# Designing a minibinder against a DUF192 domain

How does a small protein grip a surface that mixes exposed strand backbone, oily side chains and charged groups? Polar atoms need partners when they leave water, while nonpolar ones need a close fit. That is the problem posed by this target, a DUF192 domain-containing protein from a viral metagenome. Every structure and outcome here is a computational prediction, and none comes from an assay.

Target sequence: MSAVKDGDKYTLRVGKGSRTTFQVKLAVSDEVKIRGLSGRRHMPWNEGLLFLYDSMAVQSMWMVDMMFALDIVWLNDWFEIVHITYNTPPCTTKPNCVSYDSKYKVKYAIEMNAGAAEDHGFTIGKTLYVII

Starting binder sequence: MSIVERVRRLIRRAVRESTDGEALVAIAPSEETGGPVVRIAGRIGDAGVLIDVPISREQVEAKRDLIFRLARERQEQ

Predicted structure:
Amino acid sequence: MSAVKDGDKYTLRVGKGSRTTFQVKLAVSDEVKIRGLSGRRHMPWNEGLLFLYDSMAVQSMWMVDMMFALDIVWLNDWFEIVHITYNTPPCTTKPNCVSYDSKYKVKYAIEMNAGAAEDHGFTIGKTLYVII
Amino acid sequence: MSIVERVRRLIRRAVRESTDGEALVAIAPSEETGGPVVRIAGRIGDAGVLIDVPISREQVEAKRDLIFRLARERQEQ
């Protein structure tokens, strides 16, 4: 498999003029996407989990077994931010956890610490660039 | 020359010639046509450089995979 795989790391910029970088690890397999960040006690402020979906669709996430709150940045197939879900609290009342929808068709999502999306300049309408 | 080889060469050139030794790469709609392009941006001295390489809509996923693979290869060096 020469294709991308779970755990591949990428550095992103939000727009061409961003001063800060944001690191992501890739989640491609169903197993890793379903687990997400559940059970993790903490995550670096400048790091997130980048979900790659099989197709453009409205997607949902829930916060089951999370130990900290998240921001979710939702991206279409242009790697453009179409929606951001801020400050989703952890949920331990499975199966009654609330699901958070992308509202628009998306191809990717990035989960990060709550507050990190604003801090790193993620805003609706911006395109993420991959640094090579 | 194929589109894949042209994109690869342009990204490598942007990395080699840029002040920061890196290129910023995205797939975006063309401002002129609305169709997909691979957008390659970099800095040479004080100047910003931007190159759009038109691709077909069928090529979008493959070119995105190429961008990710090139980024991974660069980080492994």

The 77-residue binder pairs its first strand with the target's last and lays its second helix alongside. Each mutant is compared with the baseline, the best design so far. Mutations are always in the binder.

## Leucine 50 to glutamate

Consider leucine 50 to glutamate. Does it raise, lower or preserve binding?

Prediction: Raises it. On the third strand, leucine rests against the target's Lys16, whereas glutamate forms a salt bridge with it. Pairing that charge probably explains the gain. This mutant becomes the baseline.

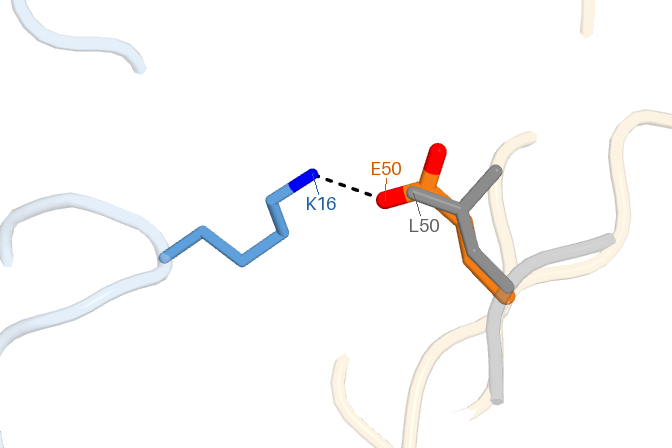
Leucine 50 to glutamate near Lys16, with the old side chain gray, the new one orange and target residues blue. Dashes in these pictures mark polar contacts in a single prediction; the text goes by what most predictions agree on, which may be fewer bonds.

## Glutamate 76 to glutamine

Pick the right word for binding after glutamate 76 to glutamine: stronger or weaker?

Prediction: Neither; about equal. At the end of the second helix, glutamate only grazes the target's Met1, and glutamine finds no lasting partner. The charge seems to matter little, and the baseline stays.

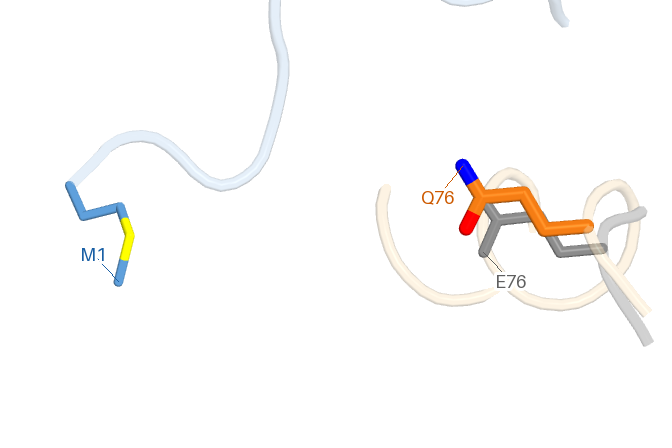
Glutamate 76 to glutamine, with the target's Met1.

## Glutamate 61 to tryptophan and alanine 71 to phenylalanine

Is the mutant combining glutamate 61 to tryptophan and alanine 71 to phenylalanine better, worse or the same at binding?

Prediction: Far worse. In the baseline's second helix, Glu61 forms a salt bridge with the target's Lys107, and Ala71 sits against the target's Tyr10. The mutant cannot be placed reliably. Lost charge pairing or crowding could be responsible, but this pair cannot separate them.

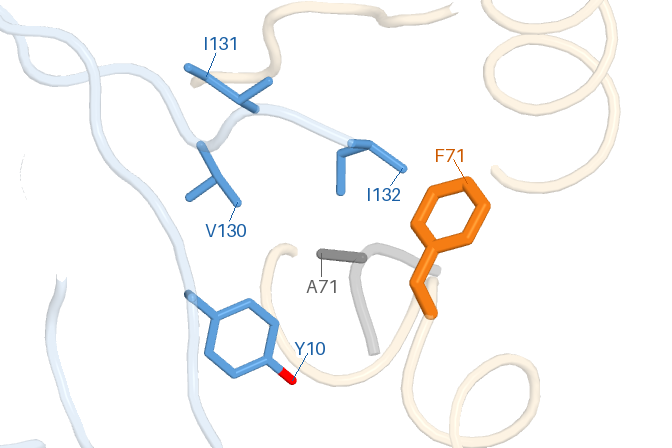
Alanine 71 to phenylalanine, with the target's Tyr10, Val130, Ile131 and Ile132.

## Leucine 24 to isoleucine

Is leucine 24 to isoleucine likely to harm binding?

Prediction: No, likely neutral. Both first-strand side chains touch the target's Arg13 and Tyr129, and isoleucine trades the target's Ile131 for Lys16. These equally sized residues appear interchangeable, so leucine stays.

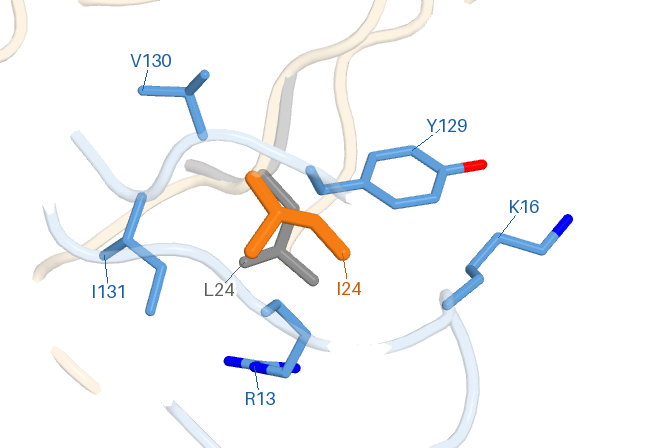
Leucine 24 to isoleucine, with the target's Arg13, Lys16 and Tyr129 through Ile131.

## Isoleucine 67 to glutamate

True or false: isoleucine 67 to glutamate would outperform the baseline in binding.

Prediction: False, it would underperform badly. Isoleucine reaches from the second helix to the target's Val130. With glutamate, no dependable complex emerges, plausibly because a charge against valine loses water without gaining a partner.

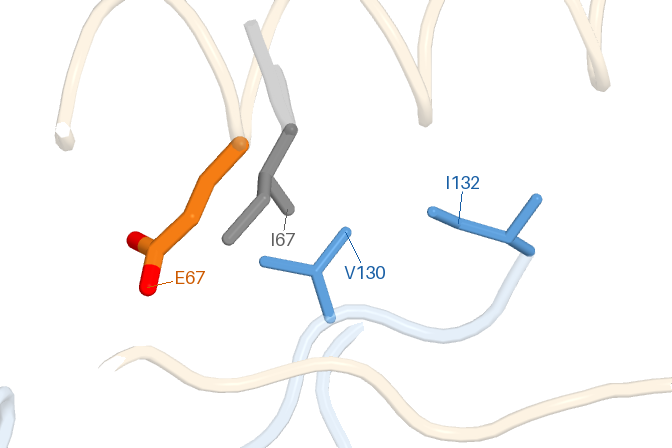
Isoleucine 67 to glutamate, with the target's Val130 and Ile132.

## Alanine 23 to valine

Consider alanine 23 to valine. Does binding rise, fall or hold?

Prediction: It falls. Either residue makes the first strand's backbone hydrogen bond to the target's Ile132. Farther away, the binder's Arg64 loses its hydrogen bond to the target's Tyr108, and the binder's Arg39 nears the like-charged target Lys16. Added bulk may shift the fit, though the local contacts show no cause.

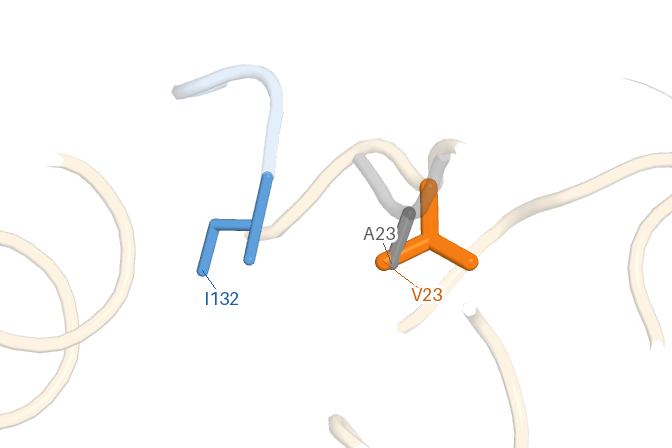
Alanine 23 to valine, with the target's Ile132.

## Leucine 70 to phenylalanine

Which word fits binding after leucine 70 to phenylalanine: stronger or weaker?

Prediction: Weaker. Leucine, on the second helix, nestles against the target's Ile132. Phenylalanine hardly reaches that residue, and the binder's Val15 loses touch with it too. The flat ring seems the wrong shape for this cluster.

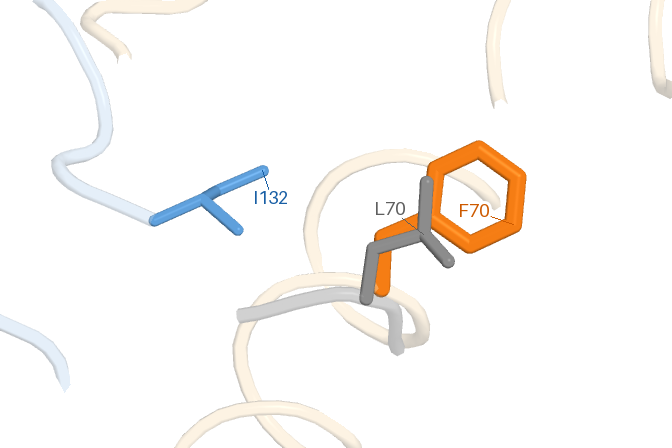
Leucine 70 to phenylalanine, with the target's Ile132.

## Alanine 71 to methionine

Can you tell me whether alanine 71 to methionine makes binding better, worse or the same?

Prediction: Far worse. Alanine fits against the target's Tyr10, while methionine leaves the binding arrangement uncertain. There is probably room only for a small side chain, which would also fit the earlier double mutant containing phenylalanine here.

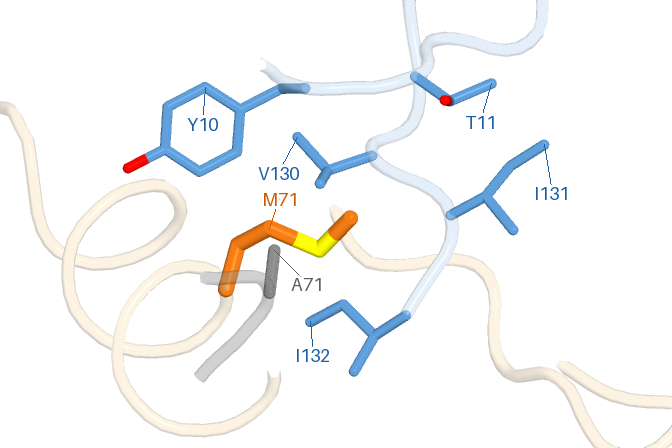
Alanine 71 to methionine, with the target's Tyr10, Thr11 and Val130 through Ile132.

## Arginine 64 to histidine

Is arginine 64 to histidine likely to be harmful to binding?

Prediction: Yes, likely harmful. From the second helix, arginine hydrogen-bonds to the target's Asp77 backbone and to Tyr108, which it also lies against. Histidine keeps all but the Tyr108 hydrogen bond, and several contacts shift elsewhere. A shorter, mostly neutral side chain may suit this spot less well.

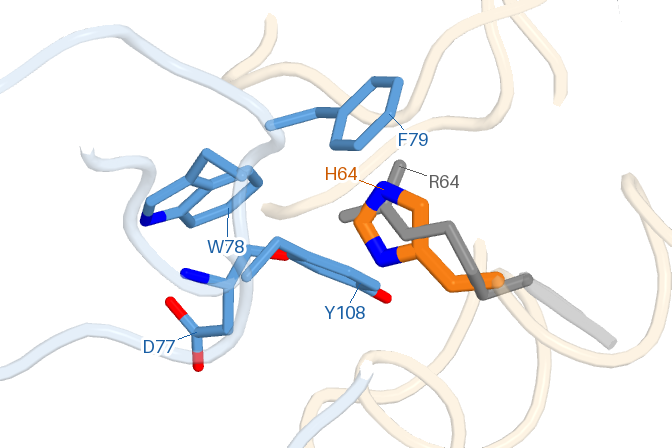
Arginine 64 to histidine, with the target's Asp77, Trp78, Phe79 and Tyr108.

## Arginine 69 to valine

True or false: arginine 69 to valine would bind better than the baseline.

Prediction: False, it would underperform. Arginine merely brushes the target's Met1, Ser2 and Ala3, and valine has no consistent contact. Such faint contacts explain little, but valine's low helix propensity may unsettle the second helix.

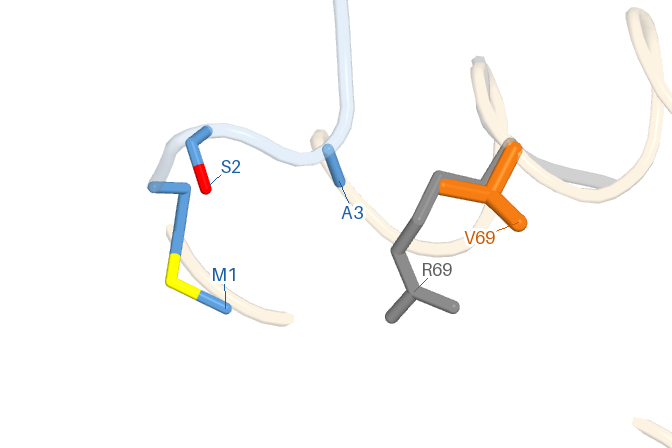
Arginine 69 to valine, with the target's Met1, Ser2 and Ala3.

## Arginine 64 to isoleucine

Consider arginine 64 to isoleucine. Does it raise, lower or preserve binding?

Prediction: Lowers it. Isoleucine still leans on the target's Tyr108 but makes neither of arginine's hydrogen bonds, and the binder's Ile27 loses the target's Trp78. Taken with histidine, this suggests a preference for a long, positive side chain.

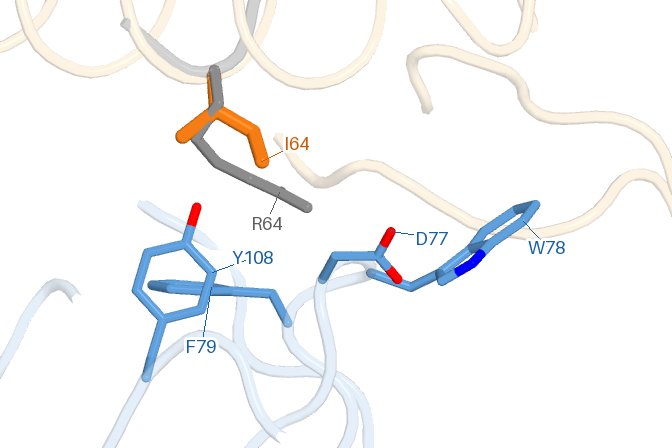
Arginine 64 to isoleucine, with the target's Asp77, Trp78, Phe79 and Tyr108.

## Valine 25 to asparagine

Does valine 25 to asparagine make binding stronger or weaker?

Prediction: Much weaker. Valine pairs its backbone with the target's Val130 and presses its side chain against Ile132. The mutant has no trustworthy placement. Asparagine is polar and a poor strand former, so it may undermine both roles.

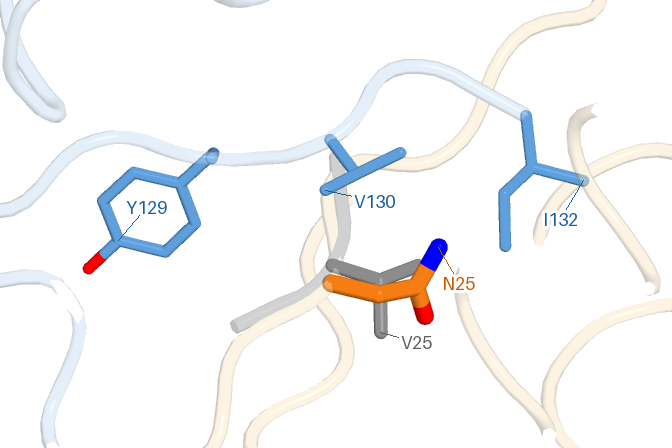
Valine 25 to asparagine, with the target's Tyr129, Val130 and Ile132.

## Leucine 24 to alanine

Is the leucine 24 to alanine mutant a better binder than the baseline, a worse one or the same?

Prediction: Better. Leucine touches the target's Arg13, Tyr129 and Ile131, while alanine keeps only Tyr129. Fewer contacts do not explain a gain, though a small residue may let the strands settle more easily than leucine or isoleucine does. This mutant becomes the baseline.

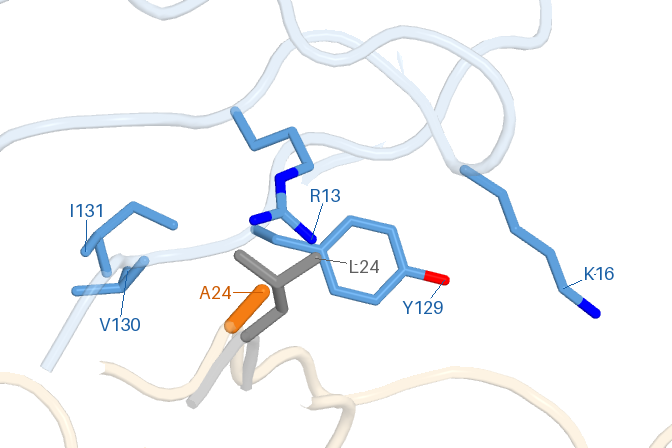
Leucine 24 to alanine, with the target's Arg13, Lys16 and Tyr129 through Ile131.

## Leucine 70 to glycine

Is leucine 70 to glycine likely to hurt binding?

Prediction: Yes, likely very harmful. Leucine's contact with the target's Ile132 all but vanishes, and glycine may also loosen the helix. Since phenylalanine also fares poorly, leucine's particular size and shape seem to matter.

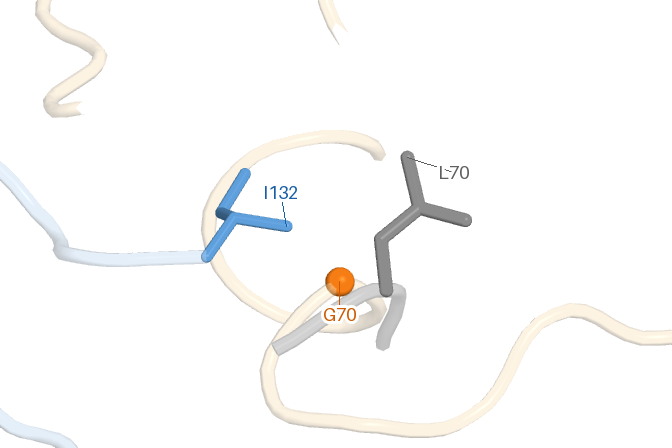
Leucine 70 to glycine, with the target's Ile132.

## Arginine 72 to lysine

True or false: arginine 72 to lysine would outperform the baseline in binding.

Prediction: False, the two would roughly tie. From the second helix, both form a salt bridge with the target's Asp8, near its Lys5. Lysine drops a hydrogen bond to the target's Ala3 backbone but adds packing against Asp8. The positive charge appears sufficient, and arginine stays.

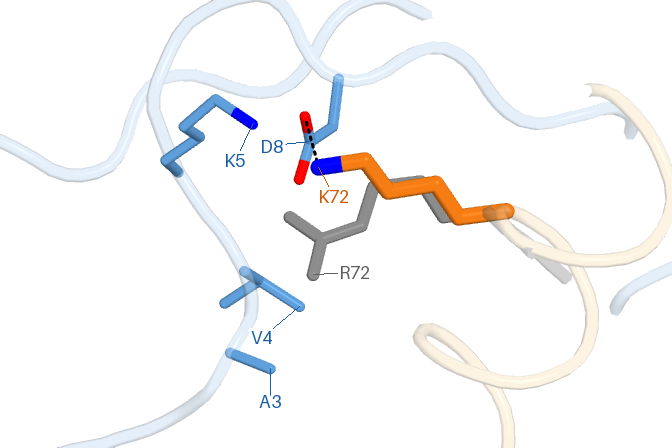
Arginine 72 to lysine, with the target's Ala3, Val4, Lys5 and Asp8.

## Alanine 41 to leucine

Consider alanine 41 to leucine. Does binding rise, fall or hold?

Prediction: It rises. Alanine, on the second strand, has no regular contact, whereas leucine reaches the target's Lys16 and Tyr129. Covering lysine's hydrocarbon stem and the aromatic ring probably outweighs the contact lost between the binder's Phe68 and the target's Tyr108. This mutant becomes the baseline.

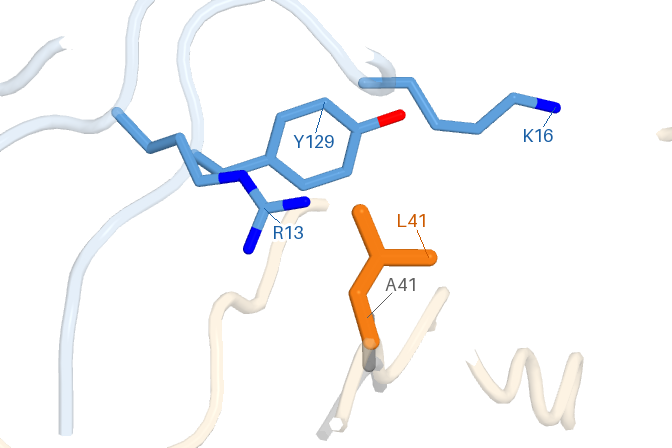
Alanine 41 to leucine, with the target's Arg13, Lys16 and Tyr129.

## Alanine 24 to lysine

Pick the word for binding after alanine 24 to lysine: stronger or weaker?

Prediction: Weaker. In this baseline, alanine touches the target's Arg13 and Tyr129. Lysine keeps both contacts but puts a positive charge beside Arg13. Repulsion and restored bulk are both plausible costs, and alanine stays.

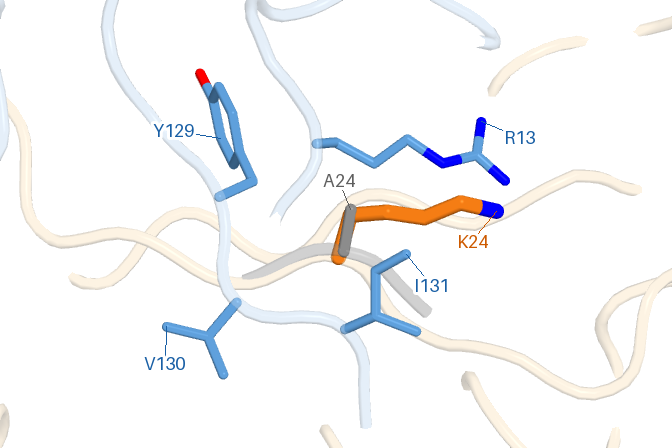
Alanine 24 to lysine, with the target's Arg13 and Tyr129 through Ile131.

## Isoleucine 27 to valine and arginine 64 to lysine

With isoleucine 27 to valine and arginine 64 to lysine together, is binding better, worse or the same?

Prediction: Better. Valine keeps the first strand's contact with the target's Trp78. Lysine, still long and positive, keeps the hydrogen bond to the target's Asp77 backbone. Elsewhere, the binder's Glu31 and Glu61 gain salt bridges to the target's Lys16 and Lys107, respectively, which may help. Neither mutation can be credited alone, and both enter the baseline.

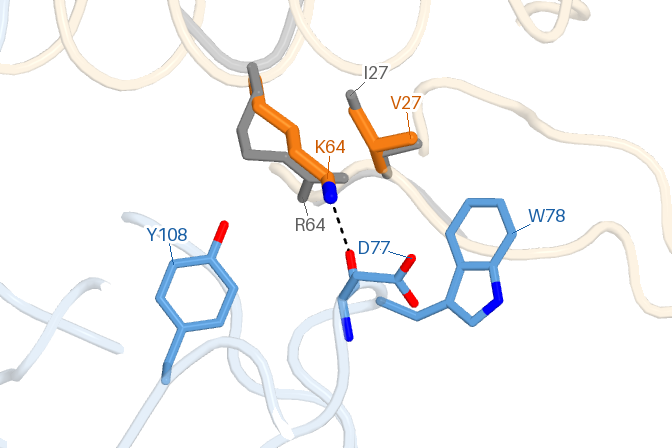
Arginine 64 to lysine and isoleucine 27 to valine, with the target's Asp77, Trp78 and Tyr108.

## Glutamate 31 to glutamine

Is glutamate 31 to glutamine likely to be harmful to binding?

Prediction: No, likely neutral. This loop residue's salt bridge with the target's Lys16 fades to a glancing touch. It may be dispensable because the binder's Glu50 already pairs with that lysine. Glutamate stays.

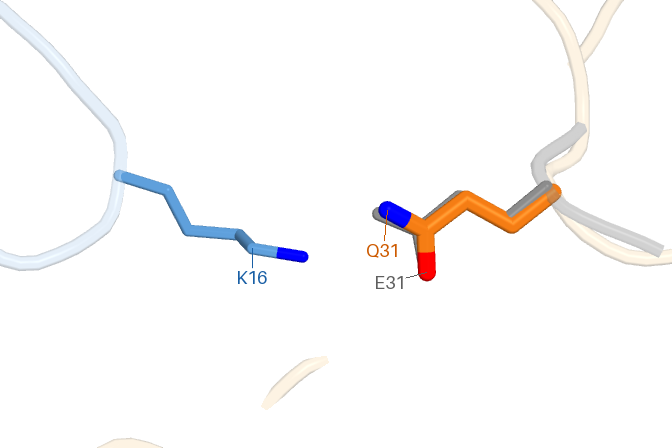
Glutamate 31 to glutamine, with the target's Lys16.

## What does this target want from a binder?

The best design carries leucine 24 to alanine, isoleucine 27 to valine, alanine 41 to leucine, leucine 50 to glutamate and arginine 64 to lysine. It is predicted to bind far better than the start, with a confidently modelled interface.

Final binder sequence: MSIVERVRRLIRRAVRESTDGEAAVAVAPSEETGGPVVRILGRIGDAGVEIDVPISREQVEAKKDLIFRLARERQEQ

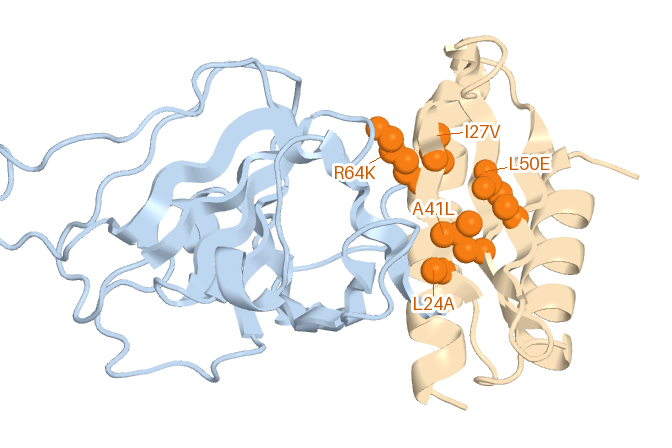
The final complex, with the target pale blue, the binder pale orange and side chains that differ from the start as orange spheres.

The predictions favor backbone pairing of the binder's Ala23 and Val25 with the target's Ile132 and Val130. Around those target residues they favor aliphatic side chains, namely the binder's Val25, Ile67 and Leu70. The binder's Phe68 lies against the target's Val4, Tyr10 and Val130, and its Val27, Pro29 and Pro36 cover Trp78, though their individual contributions are untested.

Elsewhere on the binder, they favor small residues at 23, 24 and 71, leucine at 41 to reach the target's Tyr129 and Lys16, and a negative charge at 50 to pair with that lysine. Long, positive side chains suit binder positions 64 and 72, facing the target's Asp77 backbone and Asp8.

The predictions most strongly disfavor asparagine at binder position 25, glutamate at 67, glycine at 70 and bulk at 71. They also argue against phenylalanine at 70, valine at 23 or 69, histidine or isoleucine at 64, and lysine at 24, beside the target's Arg13.